# Mutating a minibinder against a DUF2383 protein

The target is the DUF2383 domain-containing protein from Glaciecola punicea.

Target sequence: MIRVIKTVIGSNEDVAFPIDVNALENAYNALYDSLSLLSLASDLINSKTLLQCIKDLHSERLNNKDYVLNLLKVRGQACPNETSINNEIVSLLIKRISSLGGSDIKLCEYIIESETAHTEQVLSASMAAGSTKVSSILSELAKGLEAACVSLSDSLATYTVNNESK

Starting binder sequence: DAALDEFRAILERQREIVARHFALGLSPEIIFRALFRFLRRYVRSGEAYRLVARFVDDASDRHGLSGRERRRAHFDMRRELQ

Structure prediction before any mutation:
């Protein structure tokens, strides 16, 4: 619902709040980290049902990232730096979880925790924004991110029940 | 002092933003943890910390949070800001 694709020439309001750039960059970084984790998870998930959930989430996060990137571009910003030490730590944790047993349940539990943290980062960015426009956009984005976390948690709960009966 | 007055202004601006988050239906735990993540660079004193604690109590009352939700918010506040 929040996703909007538009070509916009920057307005006076779009450039009046330089601190909005920092807020948008922080949201972008959260979304980039999410995509990195979800790509790695797609390589490790064995369940077709849970894999489809991860792929759907990845697609949504990609759309979210592109939307935030466009907001940065209309404010004259280049693509943010995408290197993160956090991504390296996450990659090591994913490998560790996989080597301990390759449990789809444990991996998805980790993903839900991580995506909840990314949601908190985006919501925190909305609080740091200078303009109501950017703050409201980031609040709406965070609501969508939380809804996706709940959806994945529900899917995992269903999967867990079905597999505990065996 | 001037630093504390500046912090009061920062915190007061958050009141409307936090109310918007509650109106959107975001969970209280997420709202408060995001707030503390934002505030931690500004909390430089016990006095600032106590202002945040009061903010949490005021928001809990205004938005009808349960005792459990209030206790969770204070637990997260201590973890993030101490």
């Amino acid at each position: 619902m929040i996703r909007v694709i538009k070509t916009v020439i920057g307005s006076n309001e779009d450039v009046a709040f330089p601190i909005d750039v920092n807020a948008l960059e922080n949201a972008y970084n959260a979304l980039y980290d999410s995509l990195s984790l979800l790509s790695l998870a797609s390589d490790l998930i064995n369940s077709k049902t849970l894999l489809q959930c991860i792929k759907d989430l990845h697609s949504e996060r990609l759309n979210n990232k592109d939307y935030v990137l466009n907001l940065l571009k209309v404010r004259g910003q280049a693509c943010p730096n995408e290197t993160s030490i956090n991504n390296e730590i996450v990659s090591l944790l994913i490998k560790r979880i996989s080597s301990l047993g390759g449990s789809d349940i444990k991996l998805c539990e980790y993903i839900i925790e991580s995506e909840t943290a990314h949601t908190e980062q985006v919501l925190s960015a909305s609080m740091a924004a200078g303009s109501t426009k950017v703050s409201s956009i980031l609040s709406e984005l965070a609501k969508g991110l939380e809804a996706a976390c709940v959806s994945l948690s529900d899917s995992l709960a269903t999967y867990t029940v079905n597999n505990e009966s065996k | 002092d001037a630093a504390l007055d500046e912090f009061r202004a920062i915190l007061e601006r958050q009141r409307e933003i936090v109310a918007r988050h509650f109106a959107l239906g975001l969970s209280p735990e997420i709202i408060f943890r995001a707030l503390f993540r934002f505030l931690r660079r500004y909390v430089r004193s016990g006095e600032a910390y106590r202002l945040v604690a009061r903010f949490v109590d005021d928001a809990s009352d205004r938005h009808g949070l349960s005792g459990r939700e209030r206790r969770r918010a204070h637990f997260d506040m201590r973890r993030e800001l101490q």

Every structure and every effect on binding described here is computed rather than measured.

## Leucine 26 to isoleucine

Does changing the binder's leucine 26 to isoleucine weaken or strengthen its association with the target? It weakens it greatly, the prediction says. Leu26 sits in a loop against the target's Leu123, Lys143 and Glu146, and the mutant cannot be placed reliably. Isoleucine is just as greasy but branches nearer the backbone, so shape probably matters here.

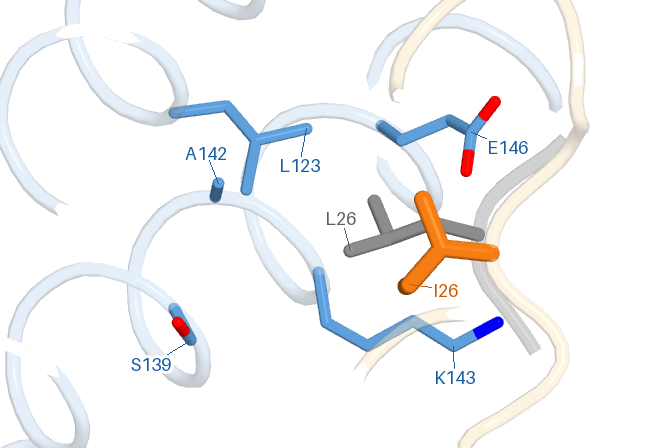
Leucine 26 to isoleucine on the parent's pose, with the old side chain gray, the new one orange, and target residues including Leu123, Lys143 and Glu146 blue. These views use one predicted model apiece and draw its polar contacts as dashes; the description keeps to bonds found in a majority of the models.

## Arginine 37 to threonine

Will the target be bound less tightly after arginine 37 to threonine? No, it is predicted to be bound more tightly. On the binder's second helix, Arg37 lies against target Gln121 and Ser124. Threonine keeps only Ser124, while binder Gln14 gains packing on target Met127. A shorter side chain may let the helices settle better. This mutant becomes the parent sequence.

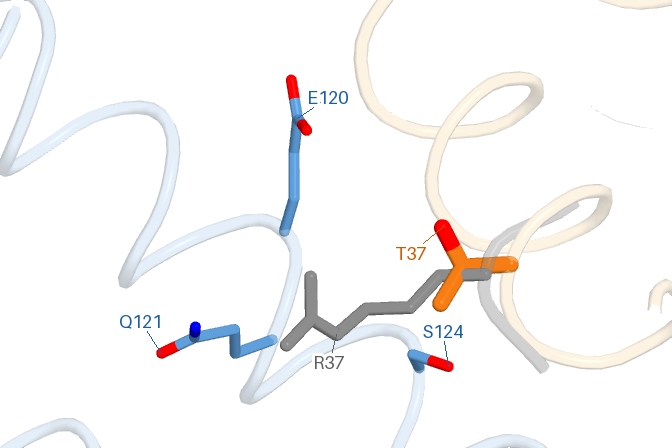
Arginine 37 to threonine, beside target Glu120, Gln121 and Ser124.

## Phenylalanine 38 to lysine

How would you describe the impact of phenylalanine 38 to lysine on binding? Strongly negative, by prediction. Binder Phe38 covers the target's Met127 and Ala128, and with lysine no dependable complex emerges. This nonpolar patch probably offers nothing to offset burying a charge.

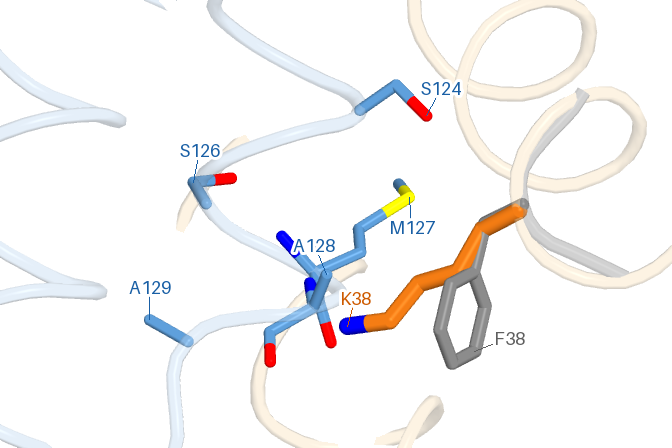
Phenylalanine 38 to lysine on the parent's pose, near target Met127 and Ala128.

## Leucine 24 to isoleucine, isoleucine 30 to phenylalanine, alanine 34 to tyrosine

Are these three mutations bad news for binding? Yes, predicted binding suffers badly. In the parent sequence, Leu24 meets target Ser139 and Lys143, Ile30 meets target Thr116, Thr119, Glu120 and Glu146, and Ala34 nestles against target Leu123, Ser124 and Met127. The mutant has no convincing placement. Two new rings may overcrowd the second helix's contact face, though no single mutation can be blamed.

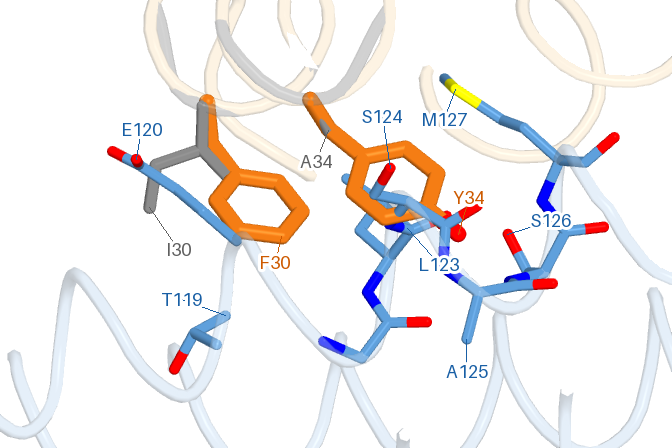
Alanine 34 to tyrosine and isoleucine 30 to phenylalanine on the parent's pose, near target Thr119, Glu120, Leu123 and Met127.

## Alanine 34 to phenylalanine

Does alanine 34 to phenylalanine weaken or strengthen the association? It sharply weakens the modelled association, leaving the binder's position uncertain. Binder Ala34 lies close enough for its backbone to hydrogen-bond to target Ser124. There seems to be room for a methyl group but not a ring, which could also explain the previous mutant.

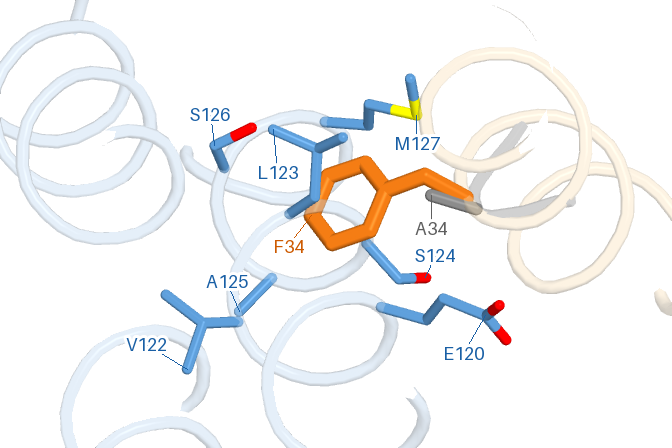
Alanine 34 to phenylalanine on the parent's pose, near target Leu123, Ser124 and Met127.

## Glutamine 14 to tryptophan, arginine 20 to threonine, serine 27 to histidine

Will the target be held less tightly after these three mutations? Yes, far less tightly in the prediction. All three original binder residues make hydrogen bonds: Gln14 to the backbone of target Met127, Arg20 to target Ser135 and Ser139, and Ser27 to target Glu146. No trustworthy arrangement is found for the mutant, and we cannot tell which change costs most.

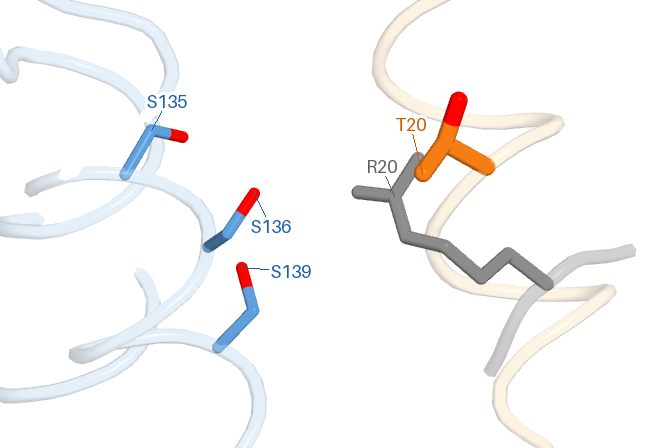
Arginine 20 to threonine, beside target Ser135, Ser136 and Ser139.

## Glutamine 14 to methionine

What impact would you expect from glutamine 14 to methionine? A large negative one on computed binding, with no well-defined complex. Methionine is similar in size and might still pack on target Met127, but it cannot donate a hydrogen bond to that residue's backbone. That bond probably helps anchor the binder's first helix.

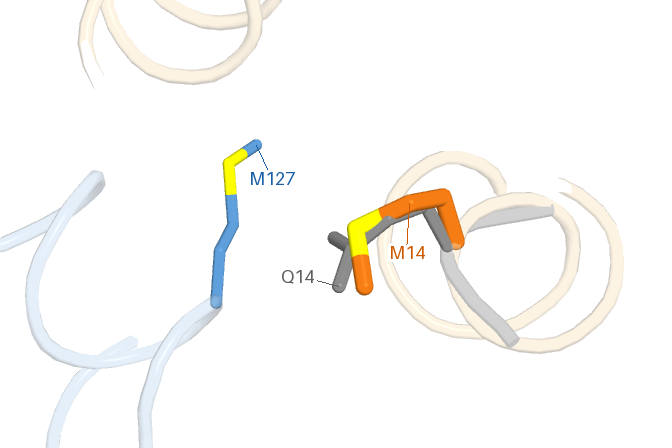
Glutamine 14 to methionine on the parent's pose, near target Met127.

## Serine 27 to tyrosine, arginine 33 to glycine, phenylalanine 38 to isoleucine

Is this combination bad news? Yes, modelled binding falls steeply, and the binder no longer docks convincingly. Tyrosine replaces the small hydroxyl side chain that bonds to target Glu146, glycine removes a salt bridge to target Glu120 and may loosen the helix, and isoleucine reshapes the cover over target Met127 and Ala128. Any of these could contribute.

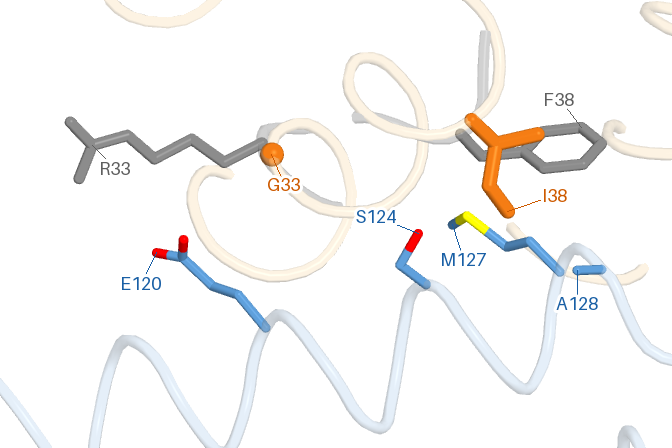
Phenylalanine 38 to isoleucine and arginine 33 to glycine on the parent's pose, near target Glu120, Met127 and Ala128.

## Arginine 20 to alanine

Does arginine 20 to alanine weaken or strengthen the association? It is predicted to strengthen it greatly. From the binder's first helix, Arg20 hydrogen-bonds to target Ser135 and Ser139 and rests against Ser135 and Ser136, whereas alanine makes no lasting contact. The contacts do not explain the gain, although holding a long, charged side chain in place can cost more than its bonds repay. This mutant is now the parent sequence.

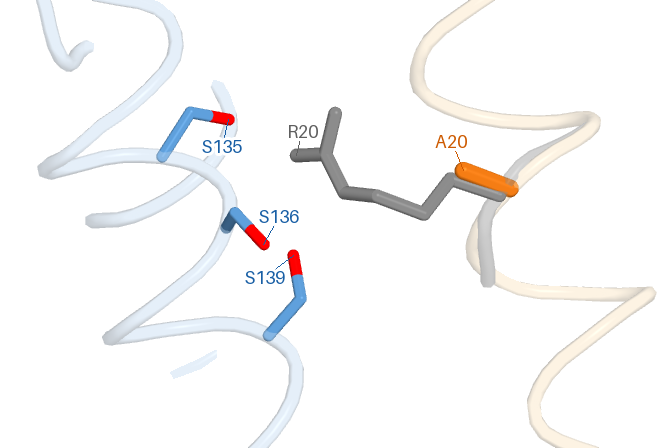
Arginine 20 to alanine, beside target Ser135, Ser136 and Ser139.

## Alanine 20 to arginine, histidine 21 to serine, phenylalanine 38 to methionine

Will the target be bound less tightly after this trio? No, more tightly, as computed, and all three mutations enter the parent sequence. Binder Arg20 recovers its hydrogen bonds. Binder His21, which packs against target Leu123 and Met127 and bonds to Ser126, gives way to a serine that only grazes target Leu123 and Ser139. Binder Met38 keeps the contacts of Phe38. Perhaps a smaller neighbour accommodates arginine better, but the effects are not separated.

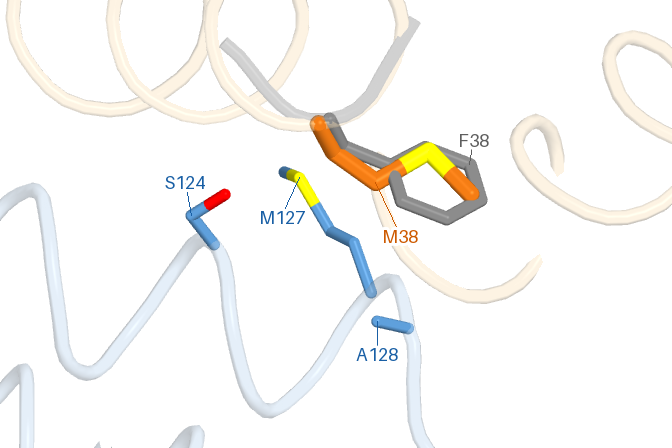
Phenylalanine 38 to methionine, beside target Ser124, Met127 and Ala128.

## Isoleucine 17 to valine

How would you describe the impact of isoleucine 17 to valine? Negligible, according to the prediction. Either residue on the binder's first helix leans on target Met127, so the extra carbon appears dispensable. The parent sequence keeps isoleucine.

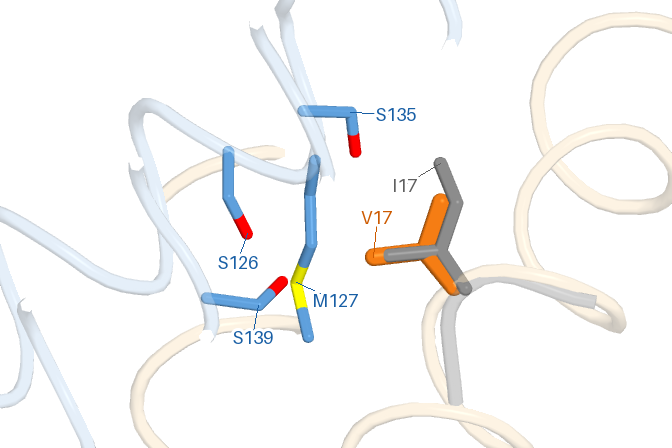
Isoleucine 17 to valine, beside target Ser126, Met127, Ser135 and Ser139.

## Threonine 37 to arginine, methionine 38 to phenylalanine, arginine 50 to alanine

Do these mutations spell trouble for binding? No, the predicted effect is neutral, and the parent sequence stands. Binder Arg37 regains target Gln121, Phe38 matches methionine's contacts, and position 50 on the third helix makes no steady contact either way. Undoing two accepted mutations costs little here, which hints that binder Ser21 matters to the earlier gain.

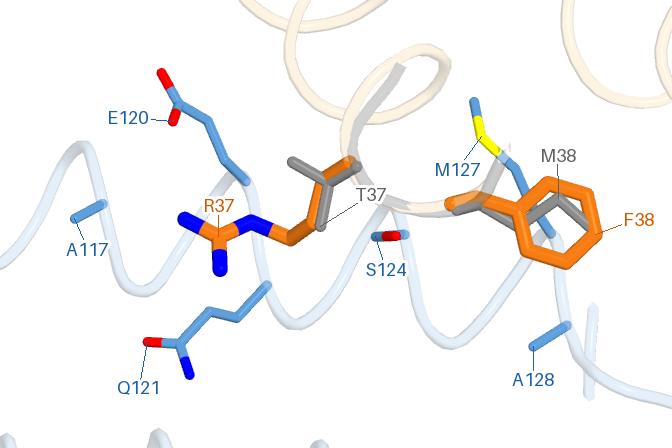
Methionine 38 to phenylalanine and threonine 37 to arginine, beside target Gln121, Ser124, Met127 and Ala128.

## Arginine 13 to tryptophan, arginine 20 to glutamate, leucine 35 to phenylalanine

Does this mutant associate more weakly or more strongly? Much more weakly, in the model. Binder Arg13 hydrogen-bonds to the backbone of target Met127 and Ala129, whereas tryptophan lies against target Val8. Glu20 only brushes target Ser136 and Ser139, and Phe35 stays on target Met127. Binder Tyr42 newly reaches target Met1, suggesting a shifted fit, possibly from the lost hydrogen bonds or the reversed charge.

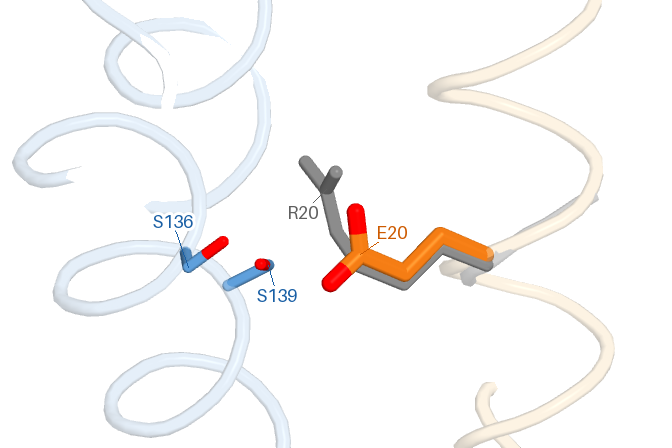
Arginine 20 to glutamate, with the parent laid onto the mutant's pose, near target Ser136 and Ser139.

## Isoleucine 30 to leucine, arginine 33 to aspartate, alanine 34 to tyrosine

Will the target be gripped less tightly after these mutations? Yes, the predicted grip is far looser, with no reliable bound arrangement. All three original binder residues touch target Glu120. Aspartate would trade a salt bridge for repulsion, and tyrosine again puts a ring where alanine fits snugly. Both are plausible causes, though neither is isolated.

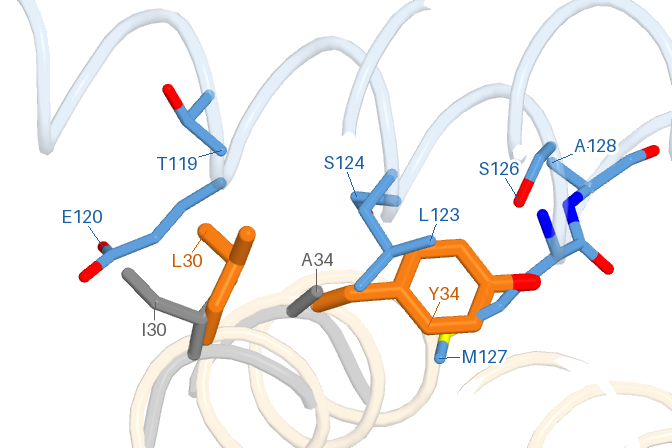
Alanine 34 to tyrosine and isoleucine 30 to leucine on the parent's pose, near target Glu120, Leu123, Ser124 and Met127.

## Alanine 2 to aspartate, isoleucine 30 to valine, methionine 38 to phenylalanine

What is the impact of this set on binding? It is expected to be negligible. Binder position 2 has no stable contact before or after, Val30 still rests on target Glu120, and Phe38 covers target Met127 and Ala128 as methionine does. These modest hydrophobic swaps seem to preserve the fit, and none is carried forward.

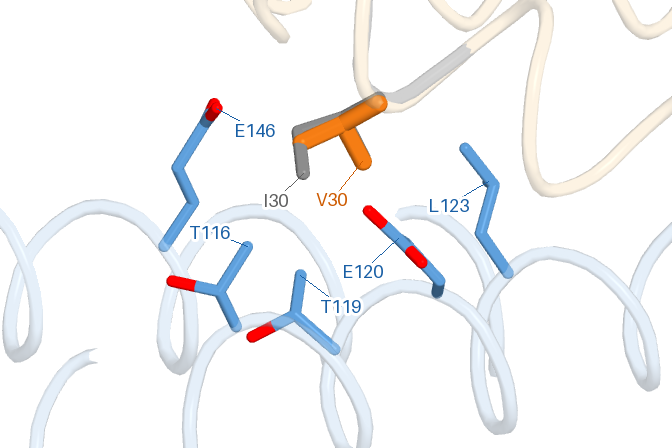
Isoleucine 30 to valine, beside target Thr116, Thr119, Glu120, Leu123 and Glu146.

## Leucine 35 to phenylalanine

Is leucine 35 to phenylalanine bad news for binding? No, computed binding is about the same, and the parent sequence keeps leucine. Both side chains reach target Met127 from the second helix. The earlier loss in the mutant containing Phe35 therefore more likely comes from binder position 13, position 20 or both.

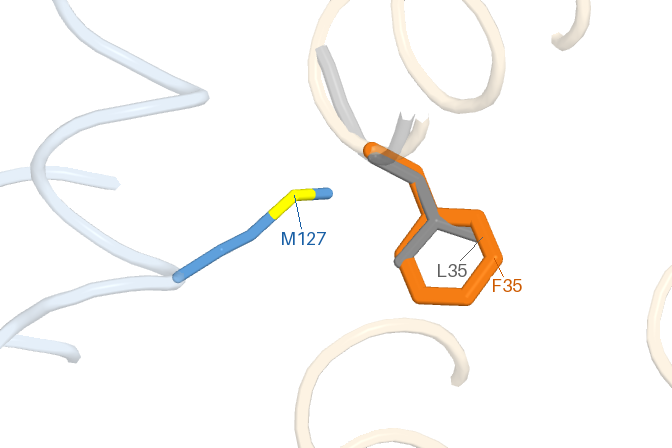
Leucine 35 to phenylalanine, with the parent laid onto the mutant's pose, near target Met127.

## Leucine 24 to glutamine

Does leucine 24 to glutamine weaken or strengthen the association? It does neither, by prediction. Binder Leu24 packs against target Ser139 and Glu140, while glutamine hydrogen-bonds to both. Binder Arg20 gains a bond to target Ser126, but binder Gly25 loses its backbone bond to target Lys143. The gains and losses may cancel, and leucine stays.

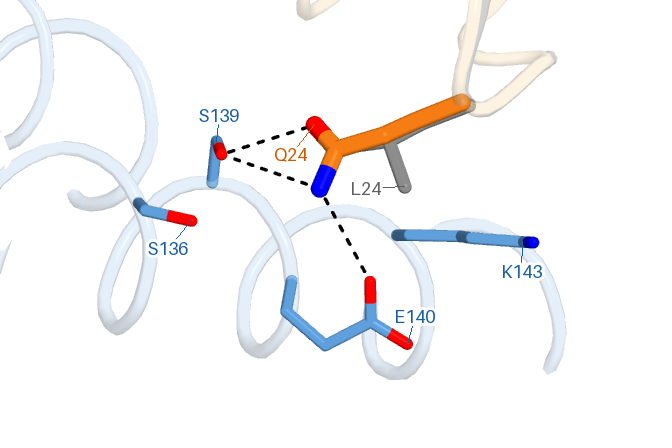
Leucine 24 to glutamine, beside target Ser139, Glu140 and Lys143.

## Isoleucine 17 to serine, glycine 25 to tyrosine, isoleucine 31 to methionine

Will the target be bound less tightly after these three? Yes, much less tightly in the model, which finds no secure placement. Serine gives up nonpolar bulk against target Met127, and tyrosine may distort the loop where glycine's backbone bonds to target Lys143. Binder Ile31 only skims target Leu123 and Met127, but its replacement could contribute too. The parent sequence is unchanged.

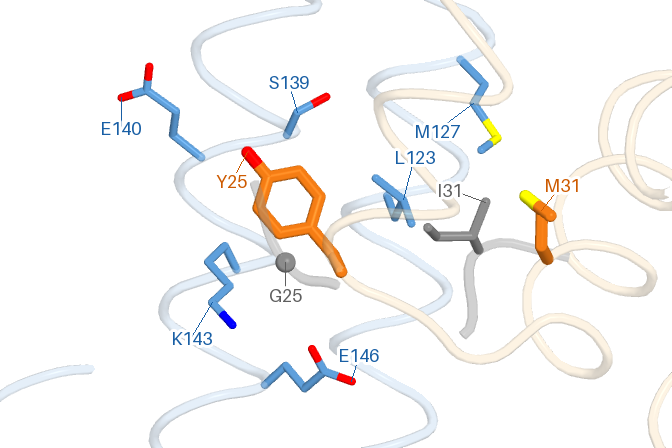
Glycine 25 to tyrosine and isoleucine 31 to methionine on the parent's pose, near target Leu123, Met127 and Lys143.

## What the target wants from a binder

The best design carries histidine 21 to serine, arginine 37 to threonine and phenylalanine 38 to methionine. It is predicted to bind far better than the start, with a confidently modelled interface.

Final binder sequence: DAALDEFRAILERQREIVARSFALGLSPEIIFRALFTMLRRYVRSGEAYRLVARFVDDASDRHGLSGRERRRAHFDMRRELQ

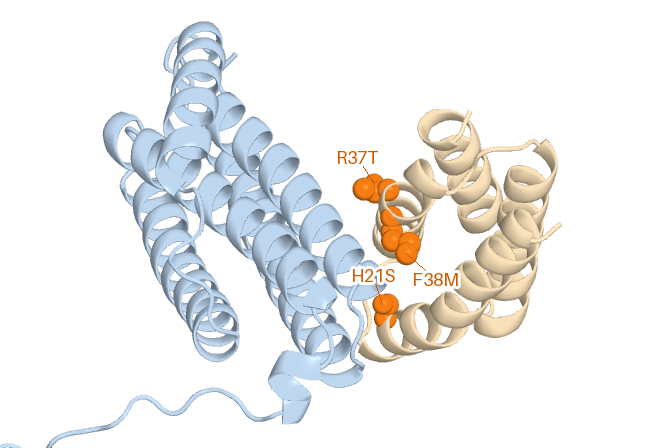
The whole final complex, with the target pale blue, the binder pale orange and side chains that differ from the start as orange spheres.

The predictions favor nonpolar side chains around target Met127: isoleucine or valine at binder position 17, leucine or phenylalanine at 35, methionine or phenylalanine at 38, and a small alanine at 34. They also favor binder Gln14 bonding to the target backbone and Leu26 in the loop. The binder's Arg13, Gly25, Ser27 and Arg33 supply polar links that look worth keeping, though each is changed only alongside other mutations.

More contacts are not always better. Threonine improves on arginine at binder position 37 when changed alone, and alanine beats arginine at 20 beside His21, although the best design pairs Arg20 with Ser21. Position 24 accepts leucine or glutamine, and position 30 isoleucine or valine.

The clearest things to avoid in the binder, on these predictions, are a ring at 34, lysine at 38, methionine at 14 and isoleucine at 26. Acidic residues at 20 and 33 are also suspect, though that evidence comes only from combined mutations.